Target, a DUF779 domain-containing protein from Betaproteobacteria: MAIQRVVASDAALNLINDLKLRHGELIFHQSGGCCDGSAPMCFAAGEFMLGDADILLGEIGNVPFYMSKSQYEYWKHTQLIIDAIPGNGGMFSLERPSGLRFITRSRLFTDEELSDL

Starting antibody Fv, numbered sequentially along each chain: VH: EVQLQESGPSLVKPSQTLSLTCSVTGDSITKGHWSWIRKFPGNKLEYMGYIRYDDVTEYHPSLKSRISITRDTSKNQHYLQLSSVTTEDTATYYCANGLLNYWGEGTLVTVSA VL: DIVLTQSPATLSVTPGDSVSLSCRASQSVSTKLHWYQQKSHESPRLLIKYATTRMSGIPSRFSGSGSGTDFTLSINSVETEDFGMYFCQQMNEDSITFGGGTKLEIK

Predicted complex (target, then binder):
């Protein structure tokens, strides 16, 4: 099984499926910086415009997950694990009225996993 | 490409309700978020609020008691109503998509006796 | 509310000069800061999103930097079409606010 740079918990996958049914095609963007407030944002696909420095990190629940090149330098040695917990999502993030919010958890890749990437 | 156009009266009397229409072409308002922003004399911008395609709204706290954003999907339009206006509401009003990527041309509304 | 303070209020330059525009937030906004250009009689145009990401079609002479509370928009070798107003905008979890703007004008 190929190792992925971004994955989702069962709770996040359930929320993604609900959002797809309600809103159609989705896109994720990891917002924020190294110092605080970094969070995955979920938008309708046509609402978020990609810029020059946005890269595709992978897919979760068949939804593309983007981040900036500078964010990638911060995260490149870790696997992102997108979870859903009680809370209020970010402004314009589609989960905001649901009572749940997406968060990013992380773990370091092992040396073996890094070599396989 | 998304295009937005504001329309409505350019002059409103104090204590009346300001009503504006945003006509959207090149995309459907049945998706995403749709916003209103205003620019005061002196170039100060204020985000007023949005309506989401499923009628979820969120408004600037200072405007909550006076603002209503609504939509008509059959016309692909969304609307701003601001009640009990004063001369301090004189501004250029813009509509935009929720992430503010596309803005309308703006319409100047003057509140004057 | 998060207050964004832009400086200077007016920046007078000659085409070819390189300039930096400052935006300072009253509390951390992480990298959730965006830059807009507004020329006379035009609507605002998004230049830079999330502090550093240039939007498609924006010339490479524009760049953004910063995080937390201090942000900079840089224009290397200003061209005549660059004169106008520049606004920063933050979008934290609960609010959207704008800076007061910097007017870039010909000297």
């Amino acid at each position: 099984m190929a190792i992925q740079r971004v994955v989702a918990s069962d709770a996040a996958l359930n929320l993604i499926n609900d959002l797809k049914l309600r809103h159609g095609e989705l896109i994720f963007h990891q917002s924020g910086g190294c110092c605080d407030g970094s969070a995955p944002m979920c938008f309708a696909a046509g609402e978020f415009m990609l810029g020059d420095a946005d890269i595709l990190l992978g897919e979760i629940g068949n939804v593309p997950f983007y981040m900036s090149k500078s964010q990638y330098e911060y995260w490149k040695h870790t696997q992102l694990i997108i979870d859903a917990i009680p809370g209020n999502g970010g402004m314009f993030s589609l989960e905001r009225p649901s009572g749940l919010r997406f968060i990013t958890r992380s773990r370091l890749f092992t040396d073996e996993e890094l070599s396989d990437l | 490409e998304v295009q937005l156009q504001e329309s409505g009266p350019s002059l409103v009397k104090p204590s009346q309700t300001l009503s504006l229409t945003c006509s959207v072409t090149g995309d459907s308002i049945t998706k995403g978020h749709w916003s209103w922003i205003r620019k005061f004399p002196g170039n100060k911008l204020e985000y007023m609020g949005y309506i989401r395609y499923d009628d979820v709204t969120e408004y600037h706290p200072s405007l909550k008691s006076r603002i209503s954003i609504t939509r008509d999907t059959s016309k692909n339009q969304h609307y701003l109503q601001l009640s009990s206006v004063t001369t301090e509401d004189t501004a250029t009003y813009y509509c935009a998509n929720g992430l503010l990527n596309y803005w309308g041309e703006g319409t100047l509304v003057t509140v004057s006796a | 509310d998060i207050v964004l303070t832009q400086s200077p209020a007016t920046l007078s330059v000659t085409p070819g000069d390189s300039v930096s525009l400052s935006c300072r937030a009253s509390q951390s906004v992480s990298t959730k800061l965006h830059w807009y250009q507004q020329k006379s009689h035009e609507s605002p145009r998004l230049l830079i999103k999330y502090a550093t990401t240039r939007m498609s079609g924006i010339p490479s002479r524009f760049s953004g930097s910063g995080s937390g509370t201090d942000f900079t928009l840089s224009i290397n070798s200003v061209e005549t079409e660059d004169f106008g107003m520049y606004f920063c905008q933050q979008m934290n979890e609960d609010s959207i606010t704008f800076g007061g703007g910097t007017k870039l004008e010909i000297k």

All structures and binding effects described here were computed, and none were measured.

## Mutant 1

Heavy-chain H33I with E58W was computed to be strongly unfavorable against the starting design, which remained the incumbent. H33 had hydrogen-bonded to target E47 and rested against F92, while E58 had formed a salt bridge with target R96. Neither replacement could reproduce those polar side-chain interactions, and the mutant could not be placed reliably.

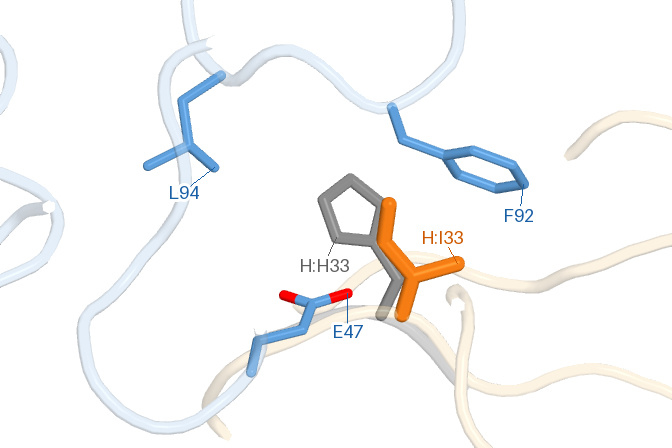
Heavy-chain H33I near target E47, F92 and L94, with the old side chain gray, the new one orange and target residues blue. These views use one predicted model apiece and draw its polar contacts as dashes; some don't hold up in repeat predictions, and the text doesn't count them.

## Mutant 2

With heavy-chain G32R and light-chain D94Y, predicted affinity decreased sharply. The glycine had grazed target E47, and the aspartate had paired with target R96. No dependable pose emerged, so crowding by arginine and loss of the charge pair were only possible explanations.

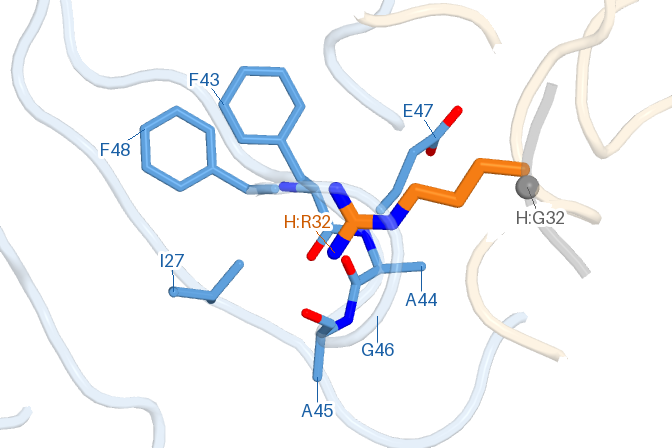
Heavy-chain G32R, overlaid on the earlier pose, near target F43, E47 and F48.

## Mutant 3

Light-chain R54N and D94M sent computed binding far down. Both removed salt bridges, to target D52 and R96 respectively, and the binding mode became uncertain. D94 had now been replaced in two poor mutants, though never alone.

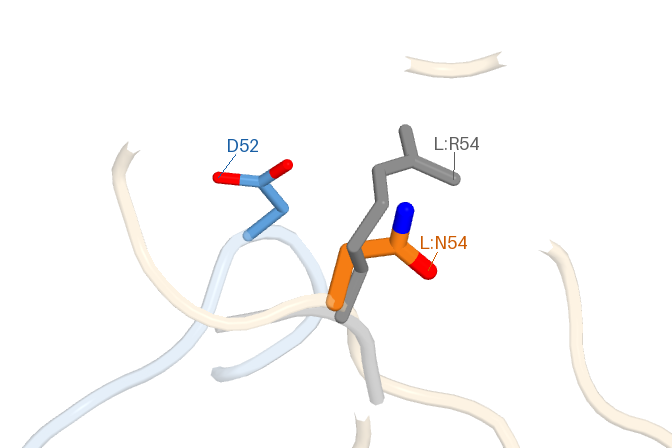
Light-chain R54N, overlaid on the earlier pose, beside target D52.

## Mutant 4

Light-chain S28Q left predicted affinity essentially unchanged and was not kept. Serine had only brushed target D36, and glutamine found no consistent partner, suggesting that little depended on this side chain.

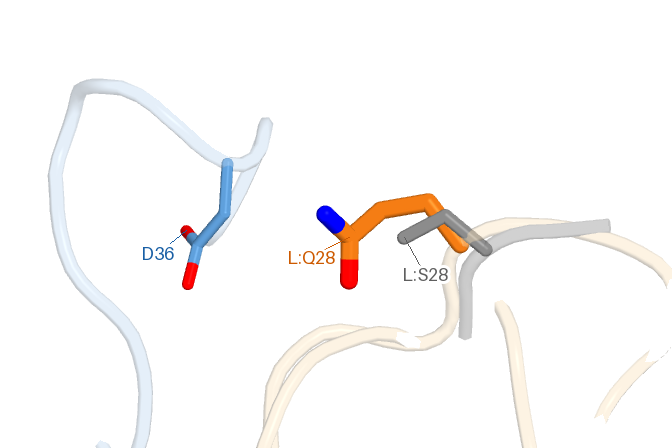
Light-chain S28Q near target D36.

## Mutant 5

Heavy-chain D27R with N101Q was computed to be favorable and became the incumbent. D27 had made no lasting contact, whereas arginine lay against target E47 and hydrogen-bonded to the A45 backbone. The longer amide at 101 stayed against target M49 and moved its hydrogen bond from the backbone of E47 to that of M49.

Heavy-chain N97 and Y102 gained bonds to the target backbone, while R52 and Y53 each lost a hydrogen bond and R52 left the like-charged target R22. Swapping an acid for a base near E47 plausibly helped, but neither mutation was tested alone.

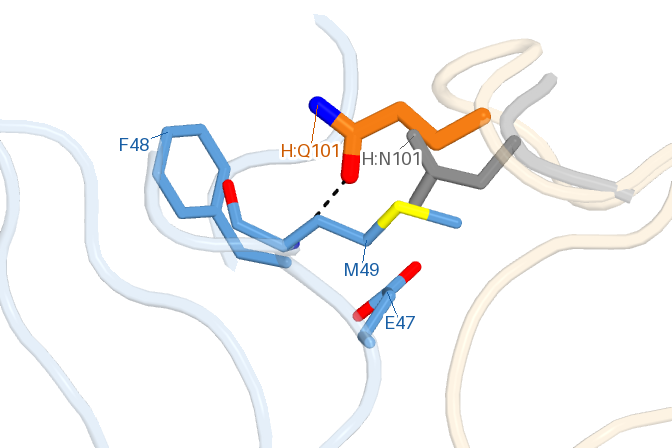
Heavy-chain N101Q beside target E47, F48 and M49.

## Mutant 6

Computed binding went down with heavy-chain H33V and light-chain Y50Q. Valine still touched target F92, but the backbone hydrogen bond to E47 disappeared. Glutamine only skimmed target H29, S31 and F48, which tyrosine had covered. A new salt bridge from heavy-chain R27 to target E47 apparently did not compensate.

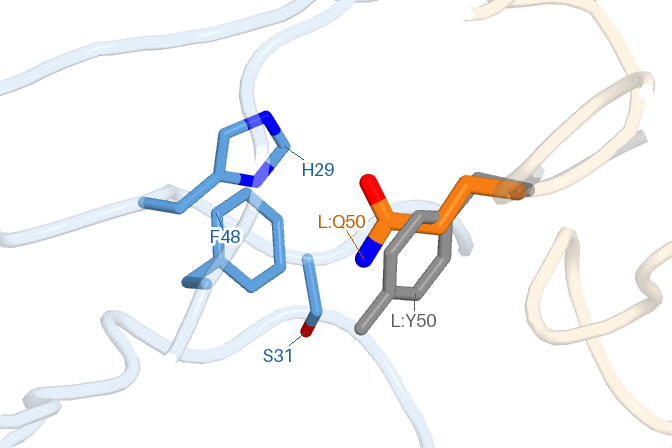
Light-chain Y50Q facing target H29, S31 and F48.

## Mutant 7

Light-chain K49Y with Y50H produced a large decrease in predicted affinity. K49 had formed a salt bridge with target D54 and a hydrogen bond to the M49 backbone. Tyrosine stayed against target F48 and bonded to D54 and the G51 backbone, but offered no charge. Histidine at 50 retained only target S31. The lost charge pair and reduced coverage may both have mattered.

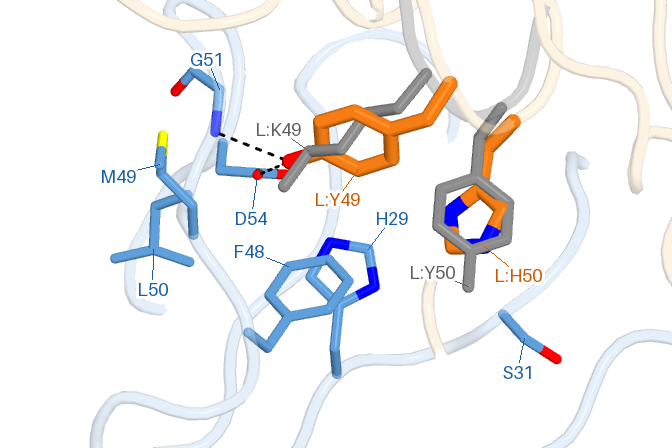
Light-chain K49Y and Y50H near target H29, S31, F48, M49 and D54.

## Mutant 8

Predicted affinity increased with heavy-chain K31S, which joined the incumbent. Lysine had hydrogen-bonded to the backbone of target H23; serine nestled against that histidine and bonded to its side chain. Heavy-chain Y53 and D54 also came into contact with target P97, although several hydrogen bonds around target A45 to E47 were lost. A small hydroxyl side chain seemed to allow a closer fit here.

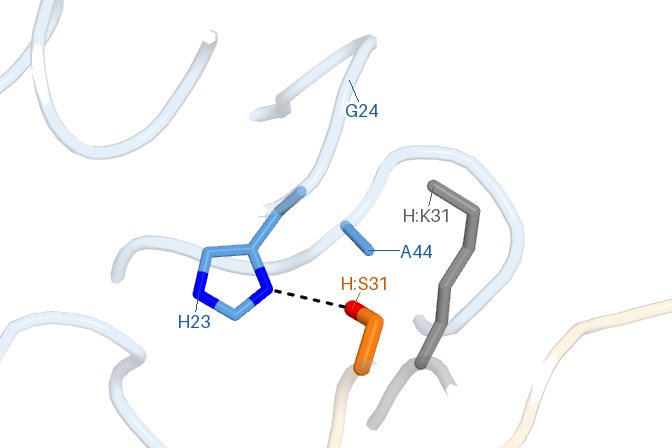
Heavy-chain K31S near target H23, G24 and A44.

## Mutant 9

Heavy-chain H33Y with light-chain Y50E was computed to be favorable, and both mutations were carried forward. Tyrosine kept histidine's contact with target F92 and added a hydrogen bond to the S93 backbone. Glutamate gave up target H29 and F48 but hydrogen-bonded to target S31 and the G32 backbone.

Each had therefore found polar partners that the earlier replacements at its position had not. This offered a likely explanation, without showing which mutation contributed more.

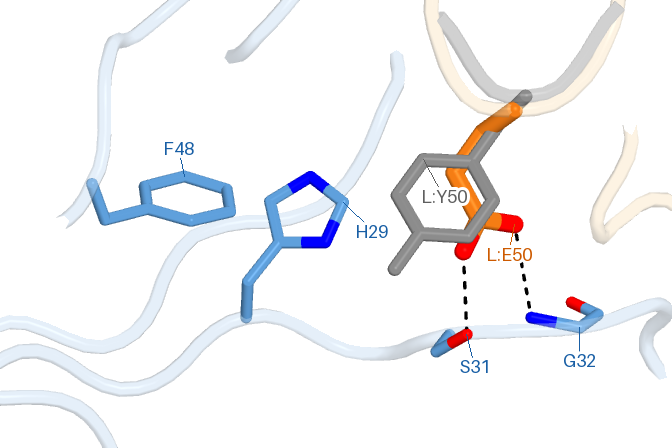
Light-chain Y50E near target H29, S31, G32 and F48.

## Mutant 10

Heavy-chain S35D and N97E drove computed binding steeply down. N97 had hydrogen-bonded to the backbone of target E47; glutamate lost that bond and put a negative charge beside the acid, probably causing repulsion. Position 35 remained at the fringe of target F92, where aspartate found no countercharge.

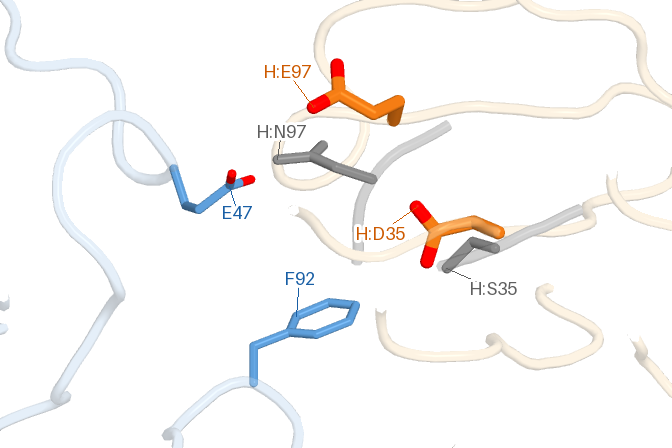
Heavy-chain N97E and S35D near target E47 and F92.

## Mutant 11

Light-chain S56G was computed to be about neutral, and the incumbent stayed. Serine had lightly touched target L50, G51 and D52, while glycine brushed only L50. These marginal contacts appeared dispensable.

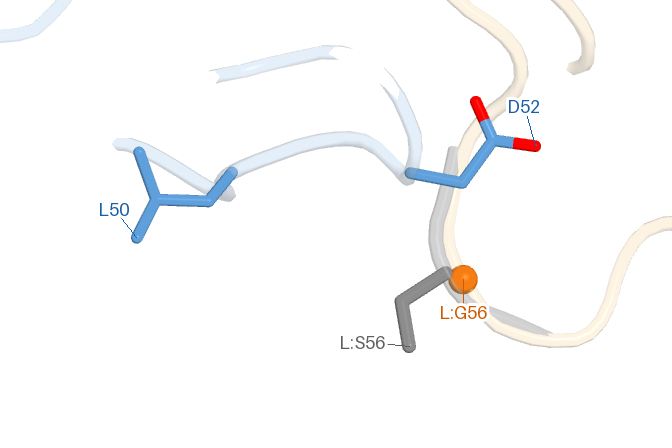
Light-chain S56G near target L50 and D52.

## Mutant 12

Predicted affinity decreased with heavy-chain S31N and light-chain I96Q. Asparagine preserved the interactions with target H23, and glutamine still met F92, so the direct contacts did not explain the result. A polar amide may have suited the phenyl ring less well than isoleucine. Elsewhere, heavy-chain Y33 and light-chain S30 lost their bonds to target S93 and G33, respectively.

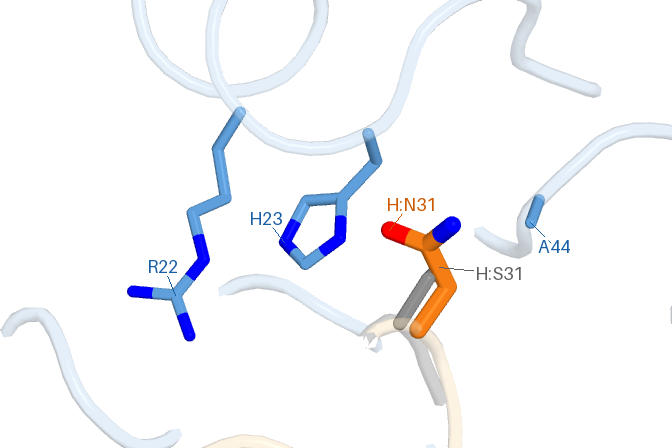
Heavy-chain S31N beside target R22, H23 and A44.

## Mutant 13

Heavy-chain Y50F with N97R was computed to be unfavorable. Phenylalanine maintained tyrosine's contact with target F92. Arginine lay against target E47 without forming a salt bridge, and asparagine's backbone hydrogen bond was gone. Both charges had now been tried at 97, hinting that this bond mattered more than charge, though each came with a second mutation.

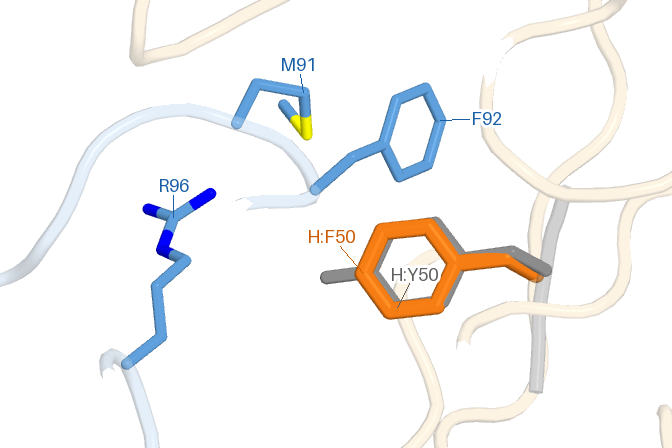
Heavy-chain Y50F near target M91, F92 and R96.

## Mutant 14

Computed binding went down substantially with heavy-chain G32K and light-chain S30K. Lysine at 32 pressed against target E47, which glycine had scarcely reached. Lysine at 30 touched target G37 but lost serine's hydrogen bonds to the G33 and D36 backbone. Neither formed a salt bridge, and both sites may have favored small residues, consistent with the earlier G32R mutant.

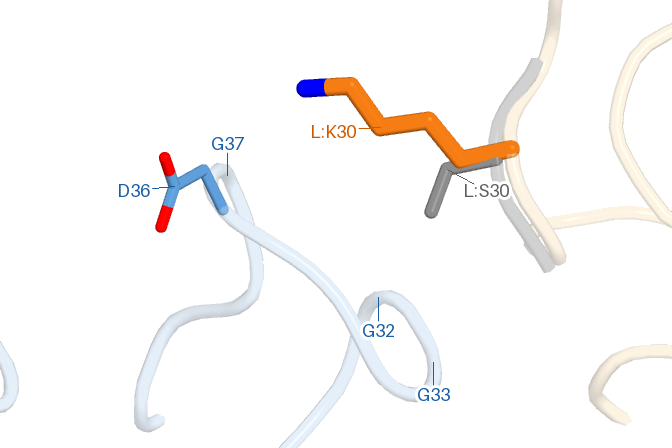
Light-chain S30K beside target G32, G33, D36 and G37.

## Mutant 15

Heavy-chain S31R with Y53R lowered predicted affinity. Serine had bonded to target H23, while tyrosine had covered R22, H23, L94 and P97 and bonded to the L94 backbone. The pose shifted and both arginines met target E47 instead, with R53 forming a salt bridge. That pairing seemingly could not replace the vacated patch.

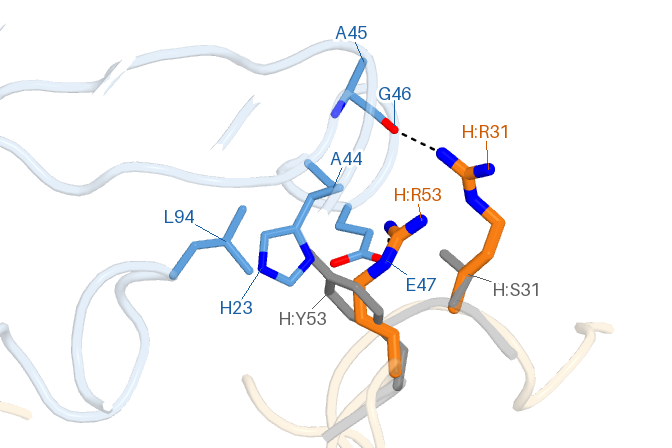
Heavy-chain Y53R and S31R near target H23, A44, E47 and L94, with the old binder overlaid on the new pose.

## Mutant 16

Light-chain T31I with T53F was computed to be highly unfavorable. Isoleucine lay against target G32 and G33 but lacked threonine's hydrogen bond to the G33 backbone. Phenylalanine reached target A53 and S68, leaving the threonine's contact with G51 behind. Light-chain S30, K32 and E50 also lost contacts, suggesting that the larger hydrophobic residues disturbed the fit along the target's glycine-rich loop.

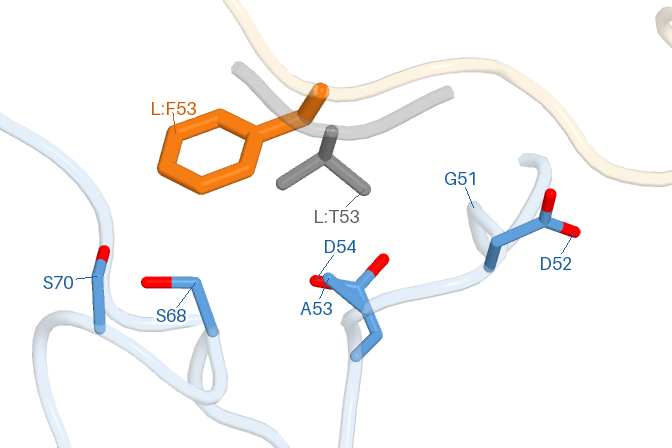
Light-chain T53F near target G51, A53 and S68.

## Mutant 17

With heavy-chain R52L and light-chain R54S, computed binding went down. Leucine preserved arginine's contact with target P97. Serine kept the backbone-to-backbone hydrogen bond with target D52 but lost the salt bridge. That loss was a plausible cause, in keeping with R54N, even though heavy-chain D54 gained a salt bridge to target R22.

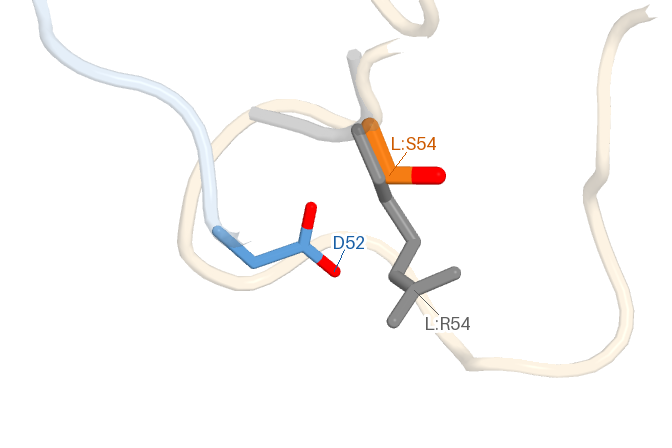
Light-chain R54S beside target D52.

## Mutant 18

Heavy-chain G98M alone caused a large decrease in predicted affinity. Glycine had just grazed target F92, whereas methionine packed against both F43 and F92. However, heavy-chain Y33 lost its bond to target S93, heavy-chain L99 left target E47, and light-chain K49 left target F48. The added bulk probably displaced its neighbors, or the loop needed glycine's flexibility.

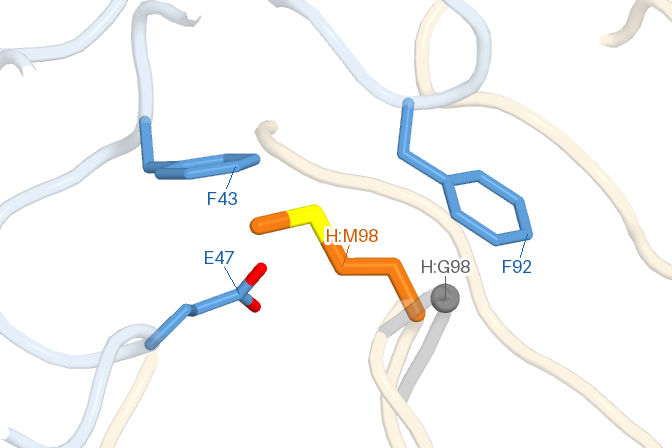
Heavy-chain G98M among target F43, E47 and F92.

## What the predictions favored

Mutant 9 was the best design overall, with a confidently modelled interface and far higher predicted affinity than the start. It carried heavy-chain D27R, K31S, H33Y and N101Q, plus light-chain Y50E.

Final sequence: VH: EVQLQESGPSLVKPSQTLSLTCSVTGRSITSGYWSWIRKFPGNKLEYMGYIRYDDVTEYHPSLKSRISITRDTSKNQHYLQLSSVTTEDTATYYCANGLLQYWGEGTLVTVSA VL: DIVLTQSPATLSVTPGDSVSLSCRASQSVSTKLHWYQQKSHESPRLLIKEATTRMSGIPSRFSGSGSGTDFTLSINSVETEDFGMYFCQQMNEDSITFGGGTKLEIK

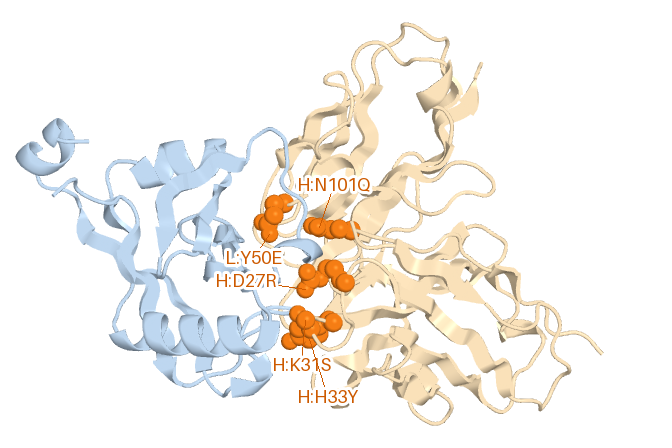
The final complex, with the target pale blue, the binder pale orange and side chains changed from the start shown as orange spheres.

The predictions favored aromatic and aliphatic side chains around target F92, supplied by heavy-chain Y33, Y50 and L99 and light-chain M91 and I96. Heavy-chain Y53 covered the patch at target H23 and P97, beside a small hydroxyl at heavy-chain 31, the only improvement isolated by a single mutation.

Along target G46 to M49, the preferred design used heavy-chain R27 and neutral amides at heavy-chain 97 and 101. Target S31 to D36 was best matched by hydrogen-bonding residues at light-chain S30, T31 and E50. Salt bridges joined light-chain K49, R54 and E93 to target D54, D52 and R101, respectively.

The predictions disfavored bulk at heavy-chain G98 and, on evidence from paired mutations, long basic residues at heavy-chain 32 or light-chain 30, either charge at heavy-chain 97, branched aliphatic residues at heavy-chain 33, and loss of the positive charge at light-chain 49 or 54. Extra hydrophobic contact did not improve computed binding when it came at the expense of existing hydrogen bonds.